# Nanobody variants against a DUF4251 domain-containing protein

The target was a DUF4251 domain-containing protein from *Mucilaginibacter*.

Target sequence: MSKTIKTFIFILSFFLATQLSYGQKQLLSYEDMKYLIENNLGKADTFMVAKGYTITKSNIKKKTRTYMATMQGGTKSSVEVRADGRKIFVEIDTDDISQYNMIHNSIAQFLVTSGTVPADIQSYNVKDLGMIYISINDTVPYSPIRKDYDIHLVADKNITSYN

Starting nanobody (the binder), numbered sequentially along the chain: QVQLQESGGGLVQAGGSLRLSCAASGSISGAVQTGWYRQAPGKEREFVAAILRGGITNYADSVKGRFTISRDNAKNTVYLQMNSLKPEDTAVYYCAVLLDDDTGQPYWGQGTQVTVSS

Co-folded model of the target and the binder:
Amino acid sequence: MSKTIKTFIFILSFFLATQLSYGQKQLLSYEDMKYLIENNLGKADTFMVAKGYTITKSNIKKKTRTYMATMQGGTKSSVEVRADGRKIFVEIDTDDISQYNMIHNSIAQFLVTSGTVPADIQSYNVKDLGMIYISINDTVPYSPIRKDYDIHLVADKNITSYN
Amino acid sequence: QVQLQESGGGLVQAGGSLRLSCAASGSISGAVQTGWYRQAPGKEREFVAAILRGGITNYADSVKGRFTISRDNAKNTVYLQMNSLKPEDTAVYYCAVLLDDDTGQPYWGQGTQVTVSS
């Protein structure tokens, strides 16, 4: 293998490693949402804290946890996990476009195009997760224009309820 | 319900150390999360450190490697060891305990002042 090819392979490997190191741990991926629906609330607590979130609410009657993080650049994400009988609900409220893109880019192919959902809500039938509903609202007072993203995952229960 | 009282704050020179204590009026061994937050004048309250029921700890990036949270369940007390203090660490430090009860909100102490002089 020529010296130039070995140098390119080393540089590419270094770039890939640094790309992974620079990824924000607070951004929830497709696989992170899968973890949340497959595990109990106690494991969700540990997982979300390791992702750089703080637990801000814990309600035993509502079977909920709420987590919050302030992202680099000052944007915020709020995540609620609720275990309700046979369903698990994960709600991400965020003004961070990178968080929206991380989810949307991984599910875009699952867009539901039937006329059974409201036009202002994008719906995705994601076989490994469940139904994902996204609504996007403009926040008028910002410059440049910011958007508020509300991402709801409704999954059939894949885990034993912690309660 | 739990009542929280912080202590150990004060004035310290940059590079110095302080140990904060948070005494709880009841058991905190089952708390979902026990932690420390701080608020500097004119800023929002910010996360500093937490310890989960299972013993996992988490730190804000700005304090990681300098601060250590610990818990003594027998004394119902949470500690924050603060080393290599900087003027930027100047704030009121609050103890917070999140119980898994039907209030849904953390219990907060009244806070203790930490002032780091240059």
């Amino acid at each position: 293998m020529s010296k130039t090819i070995k140098t390119f392979i080393f540089i590419l490997s270094f770039f890939l490693a640094t790309q992974l190191s620079y990824g924000q741990k607070q951004l929830l991926s497709y696989e992170d949402m899968k973890y949340l629906i497959e595990n109990n609330l106690g494991k969700a607590d540990t997982f979300m804290v390791a992702k750089g979130y703080t637990i801000t609410k814990s309600n035993i009657k509502k079977k909920t946890r709420t987590y919050m993080a302030t992202m680099q650049g000052g944007t915020k994400s709020s995540v609620e996990v609720r275990a309700d009988g046979r369903k698990i609900f994960v709600e991400i409220d965020t003004d961070d476009i990178s968080q929206y893109n991380m989810i949307h880019n991984s599910i875009a192919q699952f867009l539901v195009t039937s006329g059974t959902v409201p036009a202002d809500i994008q719906s995705y039938n994601v076989k490994d997760l469940g139904m994902i509903y996204i609504s996007i609202n403009d926040t008028v007072p910002y410059s440049p224009i910011r958007k508020d993203y509300d991402i709801h995952l409704v999954a059939d229960k894949n885990i034993t309820s912690y309660n | 319900q739990v009542q929280l009282q912080e202590s150990g704050g004060g004035l310290v020179q940059a590079g110095g150390s302080l140990r904060l204590s948070c005494a709880a009026s009841g058991s905190i061994s089952g708390a979902v999360q026990t932690g420390w937050y701080r608020q500097a004048p004119g800023k929002e309250r910010e996360f500093v450190a937490a310890i989960l029921r299972g013993g996992i700890t988490n730190y804000a990036d700005s304090v990681k490697g300098r601060f250590t949270i610990s818990r003594d369940n027998a004394k119902n007390t949470v500690y924050l060891q603060m080393n290599s203090l900087k003027p930027e660490d100047t704030a009121v430090y609050y103890c917070a305990v999140l119980l898994d009860d039907d209030t849904g909100q953390p219990y907060w102490g009244q806070g203790t002042q930490v002032t780091v002089s240059s």

All structures and effects on binding reported here came from computation, not from experiment.

## 1. G104D

G104, in the binder's CDR3, formed a backbone-to-backbone hydrogen bond with target S58. With aspartate there, computed binding went up. D104 made a salt bridge with target K62 and both touched and hydrogen-bonded to N59, while binder D101 gained a backbone hydrogen bond with target I60. The added negative charge probably suited this lysine-rich loop. The variant became the parent sequence.

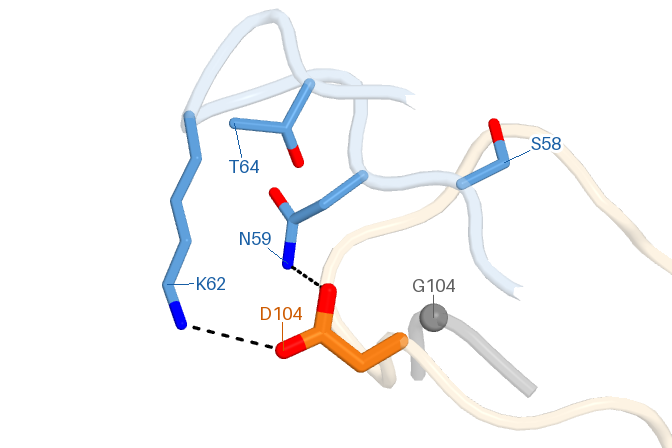
G104D near target S58, N59, K62 and T64, with the old side chain gray, the new one orange and target residues blue. Only one of the repeated predictions is pictured each time, with dashes for its possible hydrogen bonds; a bond that most other predictions lack is treated as absent in the text.

## 2. N58P

Binder N58, in CDR2, rested against target V49. Proline came out behind the parent sequence in the prediction. It still touched V49, and binder Y37 reached target T54, but binder F47 and L98 lost contact with target T54 and T56, respectively. Proline's constrained backbone may have shifted the surrounding fit.

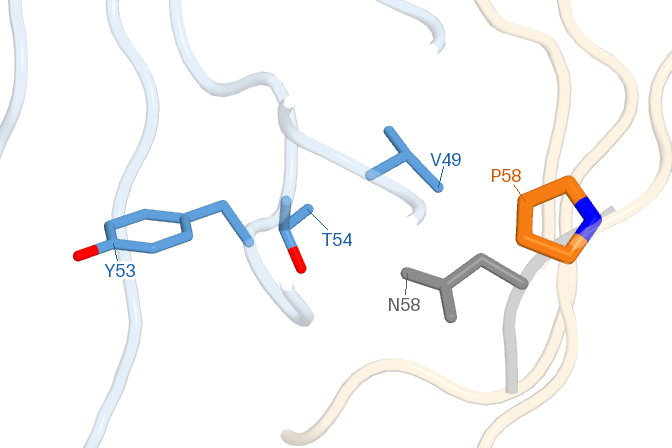
N58P with target V49, Y53 and T54.

## 3. L98W

Binder L98, in CDR3, lay along the target strand from I55 to S58. Tryptophan was predicted to be severely damaging. No reliable binding arrangement emerged, so new contacts could not be assigned. The double ring was possibly too large for the site.

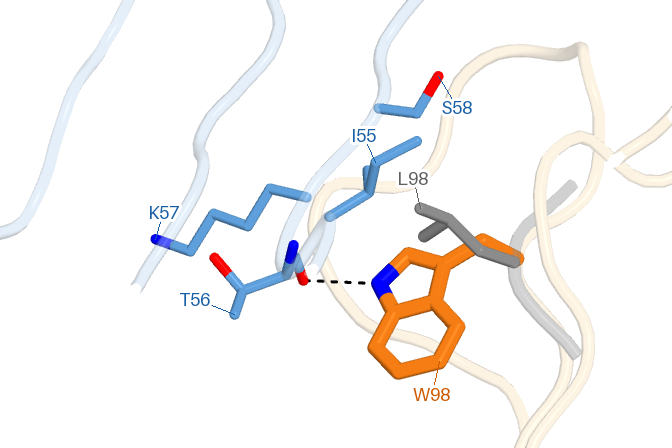
L98W with target I55, T56, K57 and S58.

## 4. D102Y

Binder D102, in CDR3, touched target K61 and hydrogen-bonded through its backbone to N59. Predicted affinity was lower with tyrosine. The nanobody bound differently in the model, and Y102 had no consistent partner. Removing an acid beside the target's lysines may have disfavored the original arrangement.

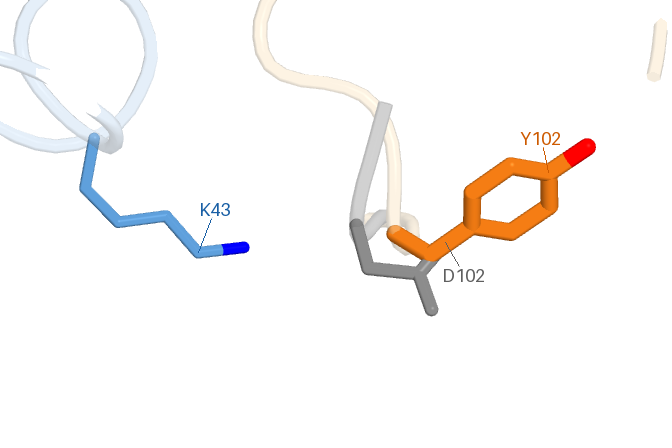
D102Y near target K43, with the old binder superposed on the new pose.

## 5. D102F

The same aspartate, beside target N59 and K61, was changed to phenylalanine. Computed binding went down sharply, and the nanobody could not be placed with confidence. Both aromatic replacements lacked the negative charge, although their bulk could also have mattered.

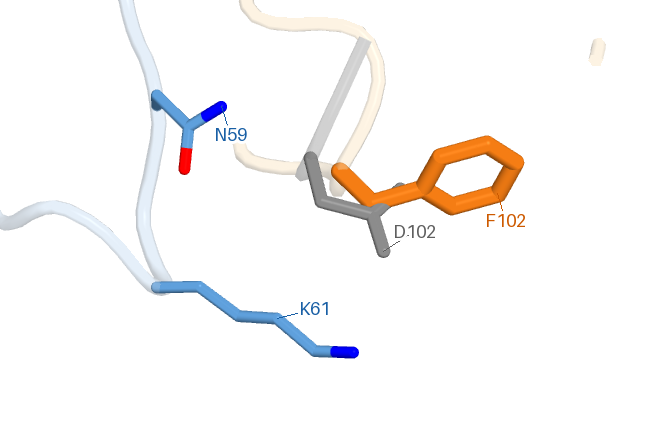
D102F superposed on the earlier design's pose, with target N59 and K61.

## 6. P106D

Binder P106, in CDR3, only grazed target T56. Aspartate was predicted to destabilize the complex. Its contact with T56 was equally marginal, so the contacts did not explain the result. Proline may have helped to shape the loop.

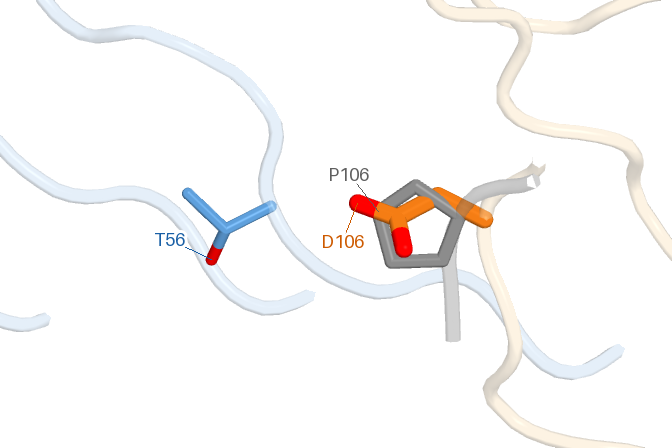
P106D with target T56.

## 7. D100E

Binder D100, in CDR3, formed a salt bridge with target R65, touched I60, and hydrogen-bonded to S58 and the I60 backbone. Glutamate was predicted to be tolerated, with little change in binding. E100 kept only the salt bridge, suggesting that charge mattered more here than the exact hydrogen bonds. The parent sequence retained D100.

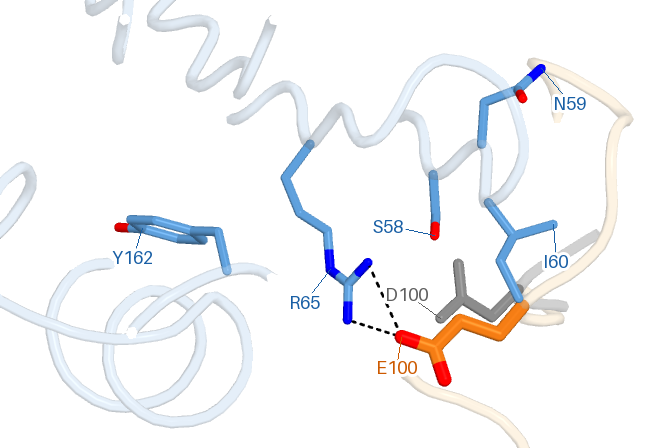
D100E with target S58, N59, I60, R65 and Y162.

## 8. Q105E

Binder Q105, in CDR3, made only slight contact with target K57. The glutamate variant came out ahead in the prediction. E105 formed a salt bridge with K57, the likely source of the gain, since glutamate adds charge with almost no change in shape. Q105E joined G104D in the parent sequence.

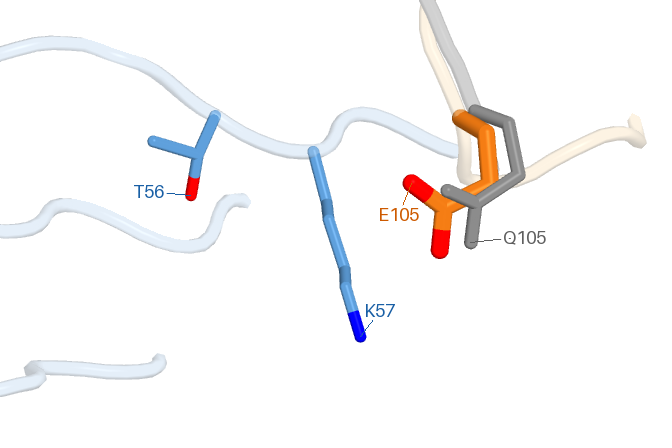
Q105E with target T56 and K57.

## 9. N58Y

Binder N58, which contacted target V49, was replaced with tyrosine. Predicted affinity was much lower, and no dependable model of the complex resulted. Taken with the proline variant, this suggested that the site suited a small, polar residue better than either ring.

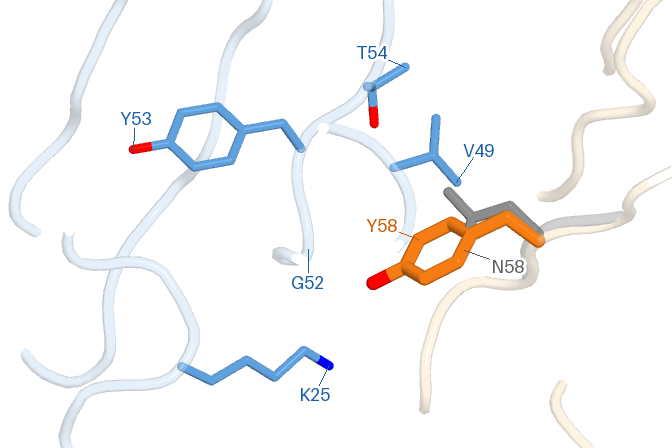
N58Y superposed on the earlier design's pose, with target K25, V49, G52, Y53 and T54.

## 10. S29A

Binder S29, in CDR1, had no persistent contact with the target. Alanine left computed binding essentially unchanged. A29 was likewise unengaged, so the lost hydroxyl probably had no role at the interface. The replacement was not kept.

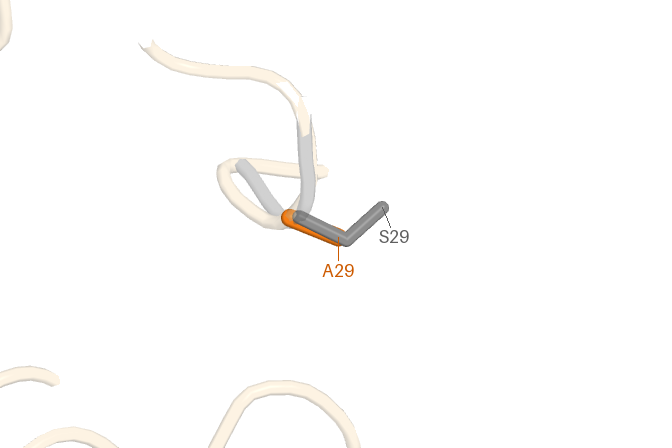
S29A, with no target residue close enough to be drawn.

## 11. L98M

Methionine replaced binder L98, which sat against target I55, T56, K57 and S58. The change was predicted to destabilize the complex. M98 reached the same residues, but binder V32 lost contact with target I55, and binder L52 with target D45. Hydrophobicity alone appeared insufficient, and the long, flexible chain may have fitted less well than compact leucine.

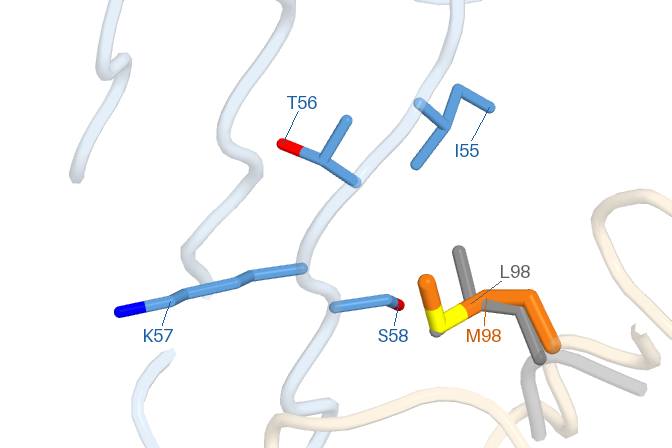
L98M with target I55, T56, K57 and S58.

## 12. D101G

Binder D101, in CDR3, shared a backbone hydrogen bond with target I60. Computed binding went down with glycine. The bond disappeared, and G101 merely brushed target S58, N59 and I60. Greater loop flexibility, the lost negative charge or both may have been responsible.

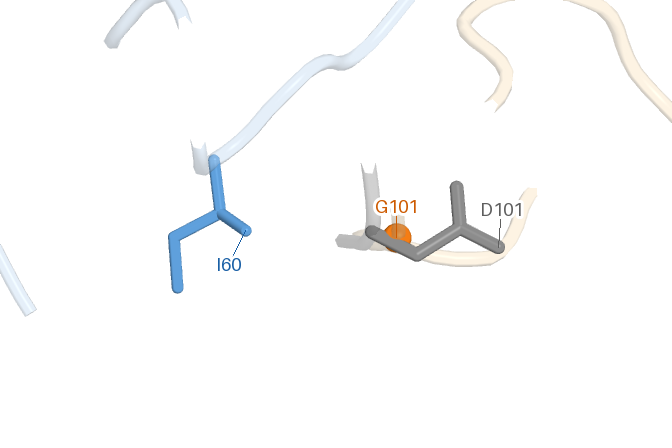
D101G with target I60.

## 13. D102T

Threonine replaced binder D102, next to target N59 and K61. This variant came out far behind in the prediction and yielded no trustworthy placement. Because threonine is small and polar, bulk could not explain all the losses at this position. The missing charge, or aspartate's ability to support a turn, was a more likely common cause.

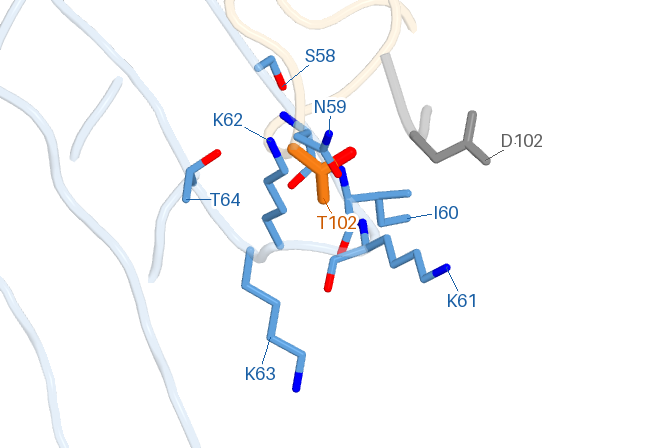
D102T superposed on the earlier design's pose, with target residues S58 through T64.

## 14. P106V

Binder P106, in glancing contact with target T56, was changed to valine. The replacement was predicted to be highly damaging, and the binding arrangement became uncertain. Both an acidic and a hydrophobic residue had now fared worse than proline, consistent with its ring holding CDR3 in shape.

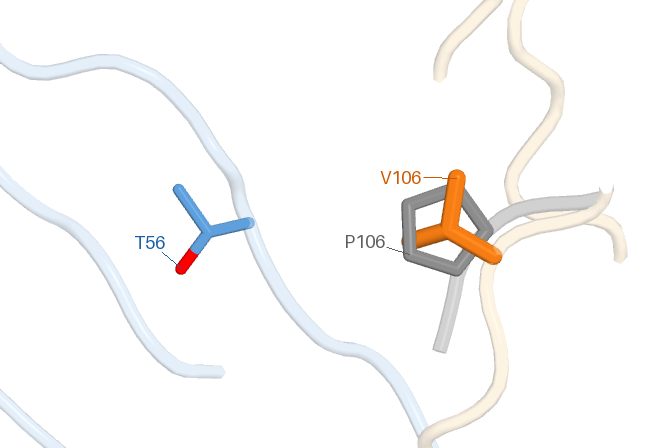
P106V superposed on the earlier design's pose, with target T56.

## 15. V32L

Binder V32, in CDR1, lay between target I55 and R65. Leucine was predicted to be advantageous. L32 kept both partners, while binder D100 gained packing and a backbone hydrogen bond with target S58, and binder D102 formed a salt bridge with target K61. Binder R53 was no longer close to the similarly charged target R65, although binder L52 and L98 lost contact with target D45 and T56, respectively. The larger side chain may have filled the site better and reseated the nearby loops. V32L was added to the parent sequence.

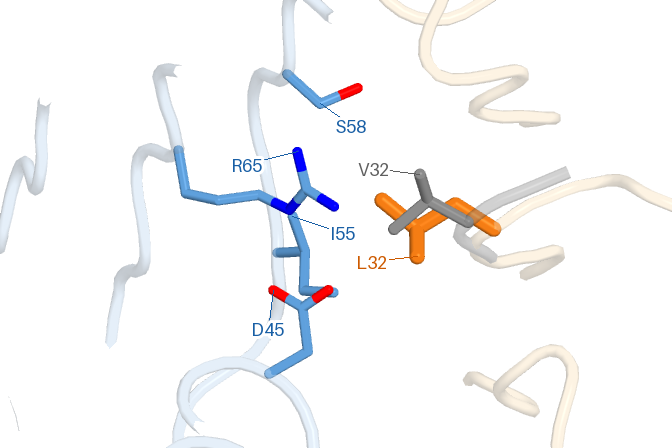
V32L with target D45, I55, S58 and R65.

## 16. L98H

Binder L98, now touching target I55, K57 and S58, was replaced with histidine. Predicted affinity stayed about level. H98 contacted target I55 and T56 and hydrogen-bonded to the I55 backbone. Binder Q33 gained a hydrogen bond to target T54, whereas binder D100 lost its contacts with target S58. These changes may have offset one another, with the small ring fitting where tryptophan and methionine had fitted less well. Leucine was retained.

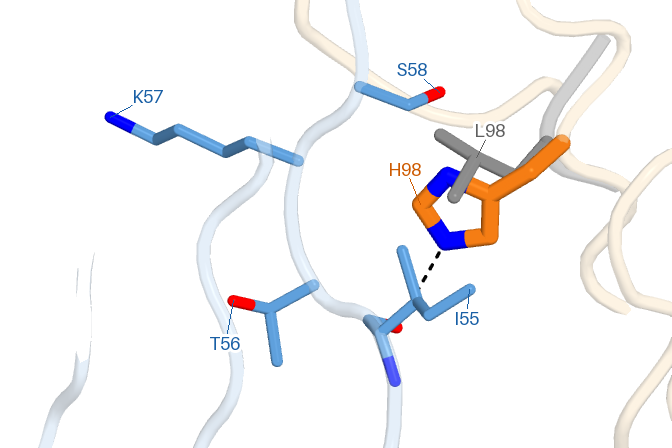
L98H with target I55, T56, K57 and S58.

## Final design and preferences of the target

The best design, V32L+G104D+Q105E, came out far ahead of the starting nanobody in the prediction, and its interface was modelled with moderate confidence.

Final sequence: QVQLQESGGGLVQAGGSLRLSCAASGSISGALQTGWYRQAPGKEREFVAAILRGGITNYADSVKGRFTISRDNAKNTVYLQMNSLKPEDTAVYYCAVLLDDDTDEPYWGQGTQVTVSS

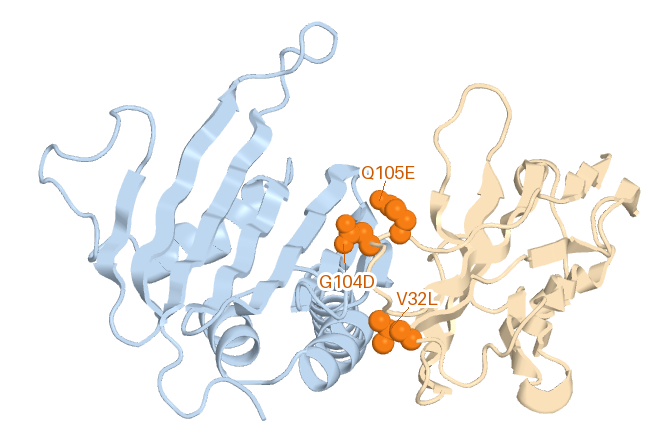
The final complex, with the target pale blue, the binder pale orange and side chains that differ from the start as orange spheres.

The predictions favored an acidic CDR3 facing the target's basic strand and loop. Binder D100, D102, D104 and E105 paired with target R65, K61, K62 and K57, respectively, and CDR3 also hydrogen-bonded to target S58, N59 and I60. Either acid served at binder position 100.

Around target I55, the models favored leucine over valine at binder position 32, and leucine or histidine at 98. Binder N58 was preferred beside target V49. Binder Q33 and L52 against target I55, F47 against target T54, and E44 paired with target K76 also contributed contacts but were not varied.

The predictions argued against removing aspartate at binder position 101 or 102, placing tryptophan or methionine at 98, and placing proline or tyrosine at 58. They also favored keeping P106 despite its minimal contact. Added negative charge improved computed binding only where it found a lysine partner.